The target is the Fe-S cluster assembly iron-binding protein IscA from Nonomuraea.

Target sequence: MLTLTADAVAAIRDLTTQPETPPDTGLRIAASSTNGSGSSLELSVSGGPHPDDLILEPEGVRVYLEPAAASFLNDKTLDAEIEDDRPSFRIIPQT

Starting nanobody, numbered sequentially along the chain: EVQLVESGGGLVQPGGSLRLSCAASGFTLSSYYNSWVRQAPGKGLEWIGRINKDGTAKYNPSLKSLVTISRDNSKNTLYLQMNSLRAEDTATYYCARVIYNERNGFYVMDIWGQGTTVTVSS

This is the structural model for those sequences.
Amino acid sequence: MLTLTADAVAAIRDLTTQPETPPDTGLRIAASSTNGSGSSLELSVSGGPHPDDLILEPEGVRVYLEPAAASFLNDKTLDAEIEDDRPSFRIIPQT
Amino acid sequence: EVQLVESGGGLVQPGGSLRLSCAASGFTLSSYYNSWVRQAPGKGLEWIGRINKDGTAKYNPSLKSLVTISRDNSKNTLYLQMNSLRAEDTATYYCARVIYNERNGFYVMDIWGQGTTVTVSS
């Protein structure tokens, strides 16, 4: 199961709860196809889930996972930090 | 397959210098942003710096005077030059592929190397 650090939750909250954003805005994570150990992920701000997305609501923020991304992220932690005054998301193995 | 492999770590004396390498395969480094990060034992990840697609680098202000990031596009290899090393620079050093989301203004480190360990000790 994907886990999020407190810093990741805070970063997502900052990106998705601005006054001008739609009420269902969340961070969406989708996967690119991959052959072997390396995977590419696409993280974006989305106004809502796609039809088959898994929905997580850690501490009230919305995270939407494309099914392939959810499988890849099952043993991962999403972390974030400020890098050059911008959020930088990091996908880290859980052990 | 897409891969990053760091090398060049080892034991170095305080005040010494070291150059780390990060060889990329399965993708072209200059088509992405690339970063170096490090993790000291028992600590969190610390961002060192990033090199943009055009070769312009930006650094963590606390490390700026000690490090230089460069890229050799003909060898598809990223470098980290470190000078005046101190015991506190002991860490595992990682390179990462970075995507910048222009619409939303954030970075994503999506591909990581295995890391190379630098120990600074007398």

The structures and binding outcomes here are all predictions, with no experimental measurements behind them.

## Variant 1

True or false: changing the binder's valine 98 to threonine strengthens predicted binding.

Prediction: False; binding gets much weaker, and the starting design remains the current lead. Val98, in CDR3, has no stable contact with the target, yet this similarly sized polar replacement leaves no reliable model of the complex. Valine may support the loop's shape from within.

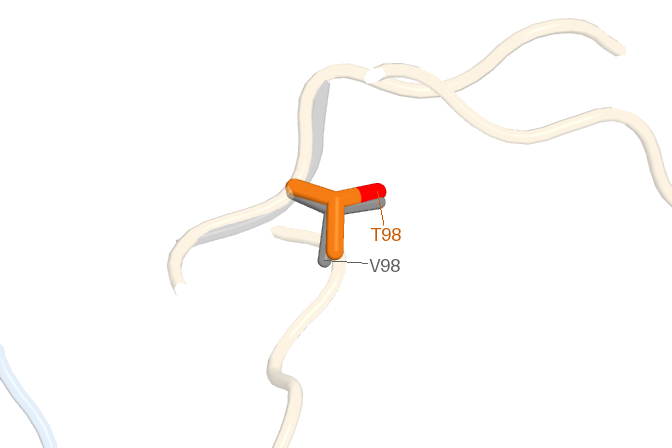
Valine 98 (gray) to threonine (orange), overlaid on the earlier pose, with no target residue (blue elsewhere) near enough to draw. These views use one predicted model apiece and draw its polar contacts as dashes; the text counts only contacts that most of the models share.

## Variant 2

Does changing the binder's glycine 105 to tyrosine help or hurt?

Prediction: It helps, and this variant becomes the current lead. In CDR3, a backbone hydrogen bond to target Arg86 gives way to packing against that residue, while the binder's Trp47 gains a backbone hydrogen bond to target Glu81. Replacing flexible glycine may also steady the loop.

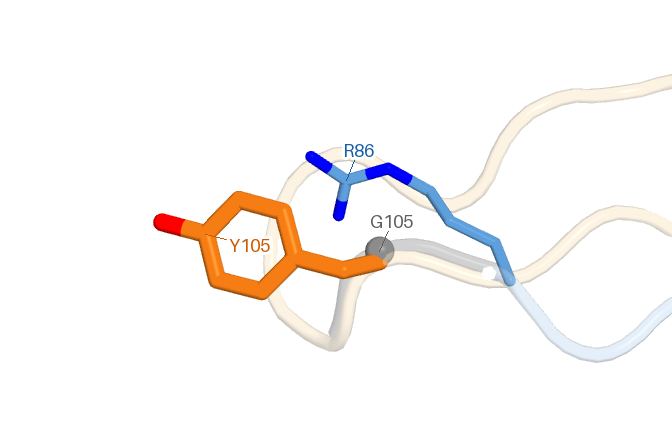
Glycine 105 to tyrosine, with target Arg86.

## Variant 3

Does changing the binder's arginine 50 to asparagine cost any predicted binding?

Prediction: Yes, a great deal, so arginine stays. Arg50 in CDR2 forms a salt bridge with target Asp84, whereas the variant cannot be placed confidently on the target. Short, neutral asparagine probably lacks the reach and charge this acidic site favors.

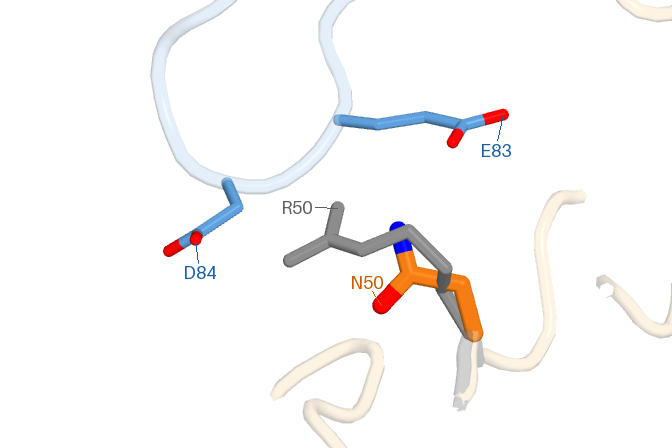
Arginine 50 to asparagine, overlaid on the earlier pose, with target Glu83 and Asp84.

## Variant 4

True or false: changing the binder's threonine 28 to proline strengthens modelled binding.

Prediction: False; binding is essentially unchanged, and threonine is kept. Neither residue makes a lasting target contact from this CDR1 position, which may explain why even rigid proline is tolerated.

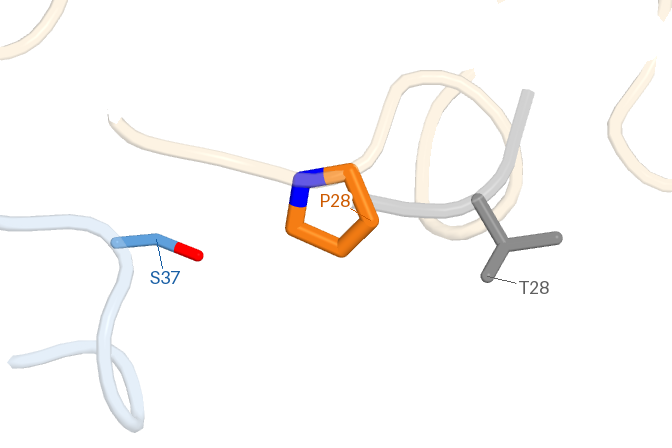
Threonine 28 to proline, with target Ser37.

## Variant 5

Does changing the binder's phenylalanine 106 to isoleucine help or hurt?

Prediction: It hurts, and the current lead stands. Phe106 in CDR3 rests against a hydrophobic patch of target Leu15, Leu43, Pro87 and Phe89. Isoleucine keeps all but Pro87, and the bond from binder Trp47 to target Glu81 disappears. New packing by binder Leu45 on target Ile92, and binder Val108 on target Phe89 and Ile91, does not compensate. The broad ring probably fills the patch better.

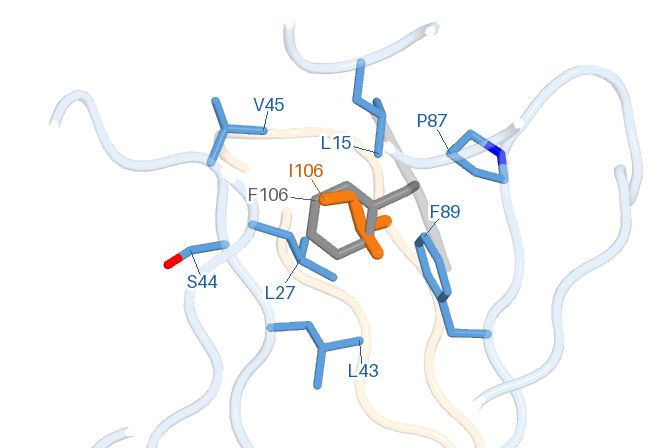
Phenylalanine 106 to isoleucine, with target residues including Leu15, Leu43, Pro87 and Phe89.

## Variant 6

Does changing the binder's asparagine 104 to glutamine cost any computed binding?

Prediction: Yes, binding weakens, so the substitution is dropped. Both amides, in CDR3, lie against target Val45 and hydrogen-bond to its backbone. The contacts do not explain the loss.

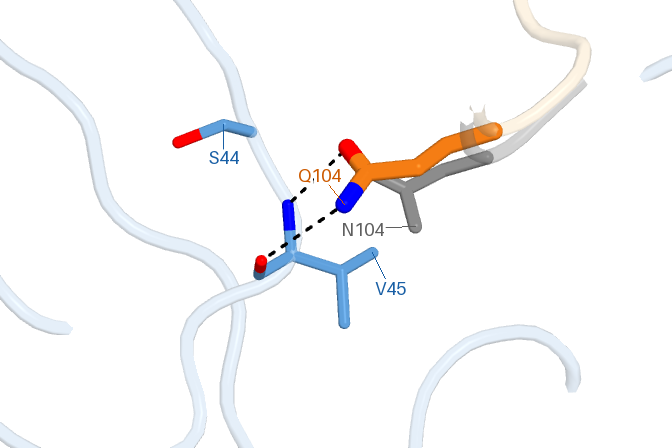
Asparagine 104 to glutamine, with target Ser44 and Val45.

## Variant 7

True or false: changing the binder's arginine 97 to aspartate, phenylalanine 106 to tyrosine and tyrosine 107 to phenylalanine strengthens predicted binding.

Prediction: False; binding gets much weaker, and none is kept. In the current lead, Arg97 has no persistent target contact and Phe106 occupies the hydrophobic patch. Tyr107 lies against target Arg86 and Ser88, pairing its backbone with target Pro87 and Phe89. The variant has no dependable bound arrangement. Charge reversal at 97 or a buried hydroxyl at 106 could be responsible, but the three effects cannot be separated.

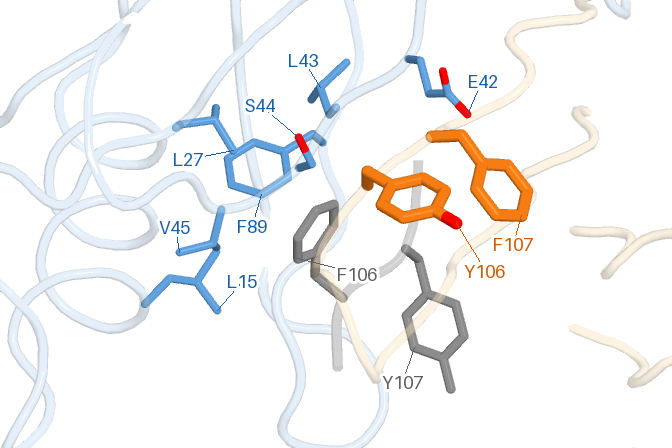
Phenylalanine 106 to tyrosine and tyrosine 107 to phenylalanine, overlaid on the earlier pose, with target residues including Leu15, Leu43 and Phe89.

## Variant 8

Does changing the binder's tyrosine 100 to arginine help or hurt?

Prediction: It hurts badly, so tyrosine stays. Tyr100 in CDR3 leans on target Arg86 and hydrogen-bonds to it. With arginine, no convincing complex emerges, plausibly because the two positive side chains repel.

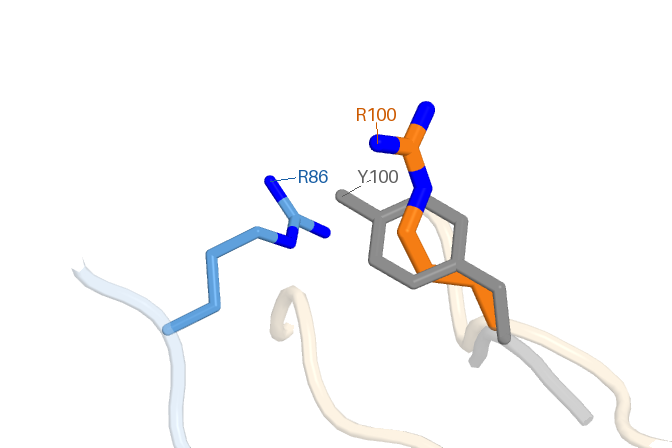
Tyrosine 100 to arginine, with target Arg86.

## Variant 9

Does changing the binder's methionine 109 to lysine cost any modelled binding?

Prediction: No, binding improves greatly, making this the current lead. Met109 in CDR3 pairs its backbone with target Phe89 and packs against target Arg90. Lysine preserves both interactions and adds salt bridges to target Glu81 and Glu83, plus a hydrogen bond to target Ser88. Its long chain appears to stand in for methionine while delivering a positive charge to the acids, outweighing the loss of binder Trp47's bond to Glu81.

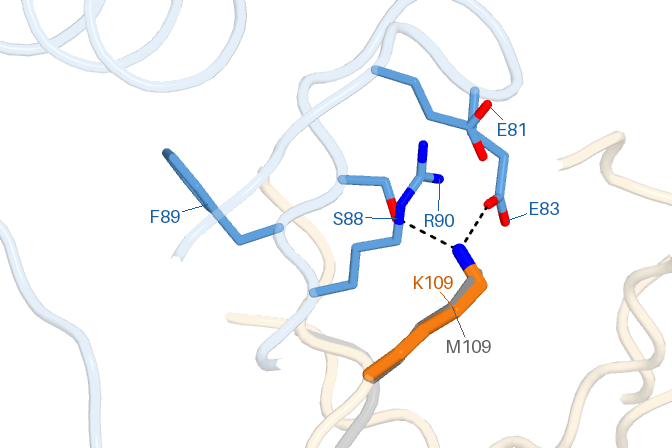
Methionine 109 to lysine, with target Glu81, Glu83, Ser88, Phe89 and Arg90.

## Variant 10

True or false: changing the binder's lysine 109 to arginine strengthens computed binding.

Prediction: False; binding gets weaker, and lysine is retained. Arginine keeps the same salt bridges and hydrogen bonds but packs against target Glu81 instead of Arg90. Binder Ser35 and Tyr107 also gain contacts with target Glu83. These changes offer no clear explanation, though the bulkier charged tip may fit less comfortably.

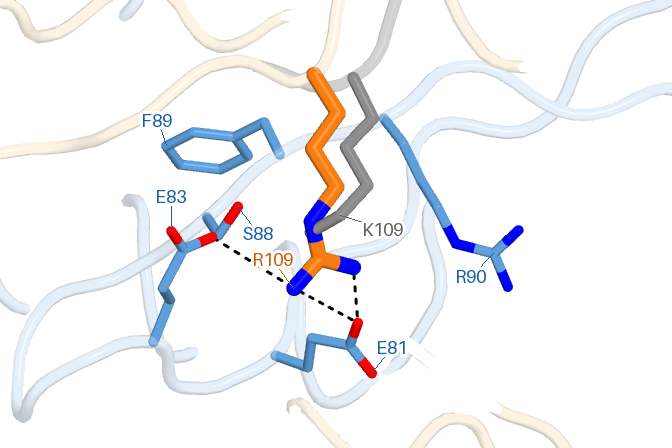
Lysine 109 to arginine, with target Glu81, Glu83, Ser88, Phe89 and Arg90.

## Variant 11

Does changing the binder's threonine 56 to asparagine, isoleucine 99 to glutamine and asparagine 104 to tyrosine help or hurt?

Prediction: It helps, and all three enter the current lead. Position 56 in CDR2 has no regular target contact before or after. In CDR3, Ile99 only grazes target Leu41, whereas Gln99 hydrogen-bonds to its backbone. Tyr104 loses asparagine's hydrogen bond to target Val45 but still packs there. The new bond or the aromatic surface may contribute, but no substitution is tested alone.

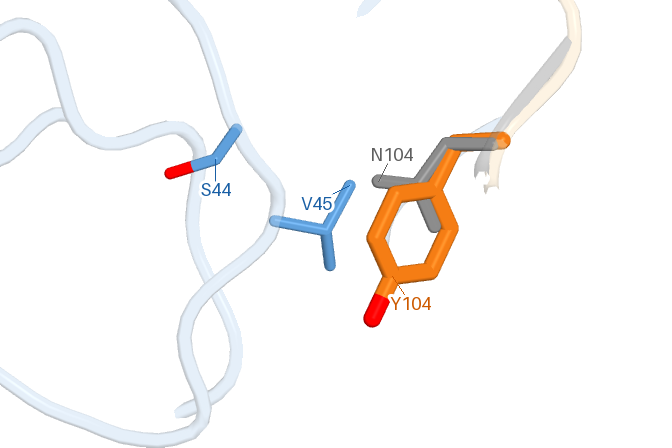
Asparagine 104 to tyrosine, with target Ser44 and Val45.

## Variant 12

Does changing the binder's tyrosine 105 to threonine cost any predicted binding?

Prediction: No, binding roughly holds, and the current lead keeps tyrosine. By now Tyr105 only brushes target Arg86 and Pro87, as does threonine, although the variant loses binder Tyr100's packing on Arg86. The earlier gain at 105 may therefore owe more to replacing glycine than to adding a ring.

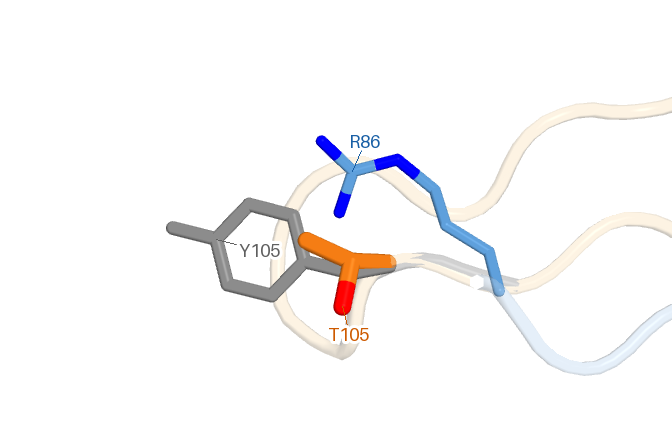
Tyrosine 105 to threonine, with target Arg86.

## Variant 13

True or false: changing the binder's arginine 50, lysine 58 and arginine 97 each to tyrosine strengthens modelled binding.

Prediction: False; binding falls sharply, and all three are discarded. In CDR2, Arg50 forms salt bridges with target Glu83 and Asp84, and Lys58 with Asp84. Binder Arg97 lightly touches target Ser39 and Ser40. The variant finds no trustworthy placement. Removing positive charge opposite the acids is a plausible cause, though the change at 97 may also matter.

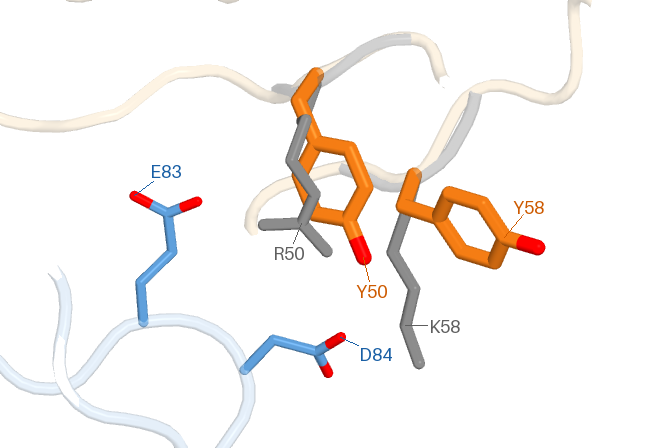
Arginine 50 to tyrosine and lysine 58 to tyrosine, overlaid on the earlier pose, with target Glu83 and Asp84.

## Variant 14

Does changing the binder's arginine 97 to glutamine help or hurt?

Prediction: It hurts severely, so arginine remains. Arg97 makes only glancing contact with target Ser39 and Ser40, too little to explain why the complex becomes uncertain with glutamine. Like its neighbor Val98, it may help organize the base of CDR3.

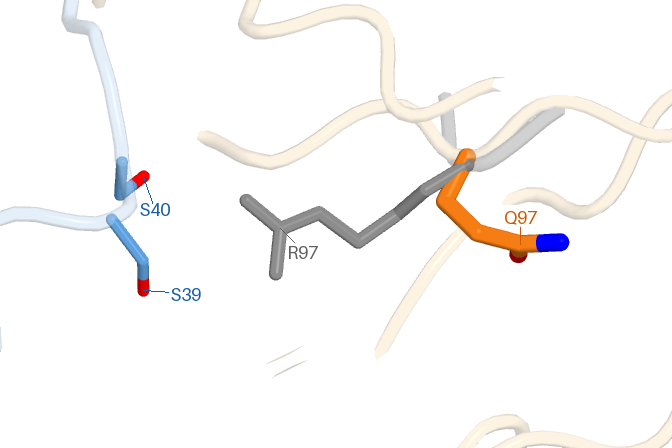
Arginine 97 to glutamine, overlaid on the earlier pose, with target Ser39 and Ser40.

## Variant 15

Does changing the binder's arginine 50 to lysine, asparagine 101 to aspartate and tyrosine 107 to arginine cost any computed binding?

Prediction: Yes, the loss is large, and none is adopted. In the current lead, Arg50 bridges target Glu83 and Asp84, Asn101 hydrogen-bonds to the backbone of target Leu43, and Tyr107 runs along the target strand from Arg86 to Phe89. The variant yields no reliable complex. Shorter reach at 50, a charge beside the target backbone at 101 or repulsion from Arg86 at 107 could each contribute.

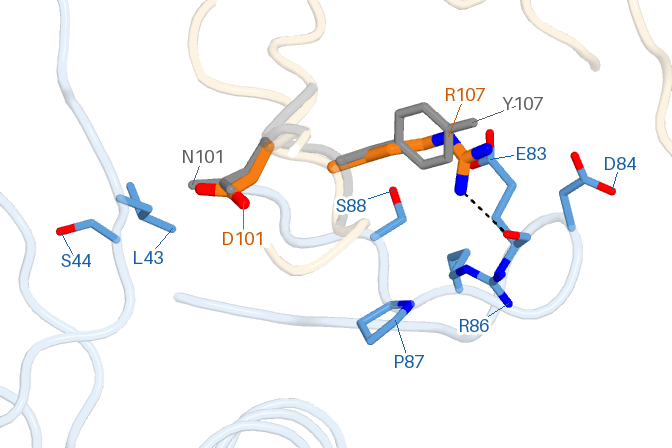
Asparagine 101 to aspartate and tyrosine 107 to arginine, with target residues including Leu43, Glu83, Arg86 and Ser88.

## Variant 16

True or false: changing the binder's tyrosine 100 to phenylalanine strengthens predicted binding.

Prediction: False; binding is about the same, and tyrosine stays. Phenylalanine gives up both the hydrogen bond and the packing with target Arg86, so these seem dispensable. This suggests that arginine's penalty at 100 comes from its charge or the missing ring, rather than from those lost contacts.

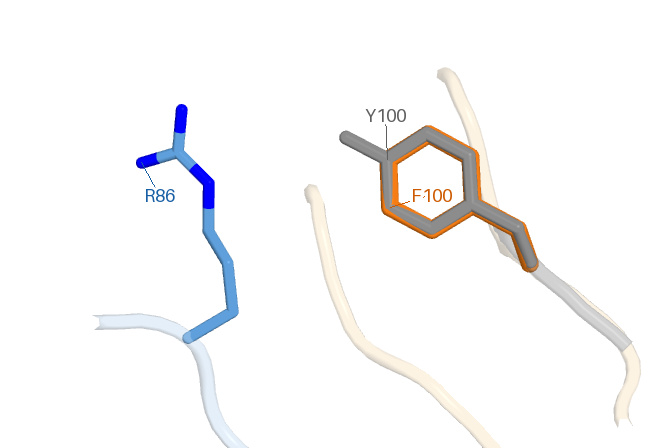
Tyrosine 100 to phenylalanine, with target Arg86.

## What the predictions favor

The best design is variant 11, predicted to bind far better than the start, with a confidently modelled interface. It carries the new residues Asn56, Gln99, Tyr104, Tyr105 and Lys109.

Final sequence: EVQLVESGGGLVQPGGSLRLSCAASGFTLSSYYNSWVRQAPGKGLEWIGRINKDGNAKYNPSLKSLVTISRDNSKNTLYLQMNSLRAEDTATYYCARVQYNERYYFYVKDIWGQGTTVTVSS

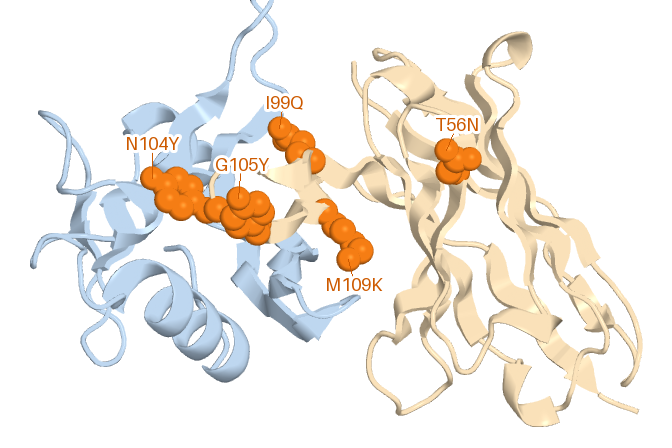
The final complex, with the target pale blue, the binder pale orange and side chains that differ from the start as orange spheres.

The predictions favor a CDR3 that pairs its backbone, at 107 and 109, with the target strand spanning Pro87 to Ile91, and sets phenylalanine at 106 into the hydrophobic patch. Binder Gln99 and Asn101 hydrogen-bond to the backbone of target Leu41 and Leu43, and binder Tyr104 covers target Val45, although Asn56, Gln99 and Tyr104 are supported only as a group. From the binder's framework, Leu45 and Trp112 pack against target Arg90, and Trp47 against target Glu83.

Opposite the target's acidic Glu81, Glu83 and Asp84, the predictions favor positive charge: arginine at 50, lysine at 109 in preference to methionine or arginine, and probably lysine at 58. Position 100 accepts tyrosine or phenylalanine, and 105 accepts tyrosine or threonine.

They argue against arginine at 100, isoleucine at 106 and glutamine at 104, and against disturbing the binder's Arg97 or Val98, which appear to matter despite having little or no contact with the target.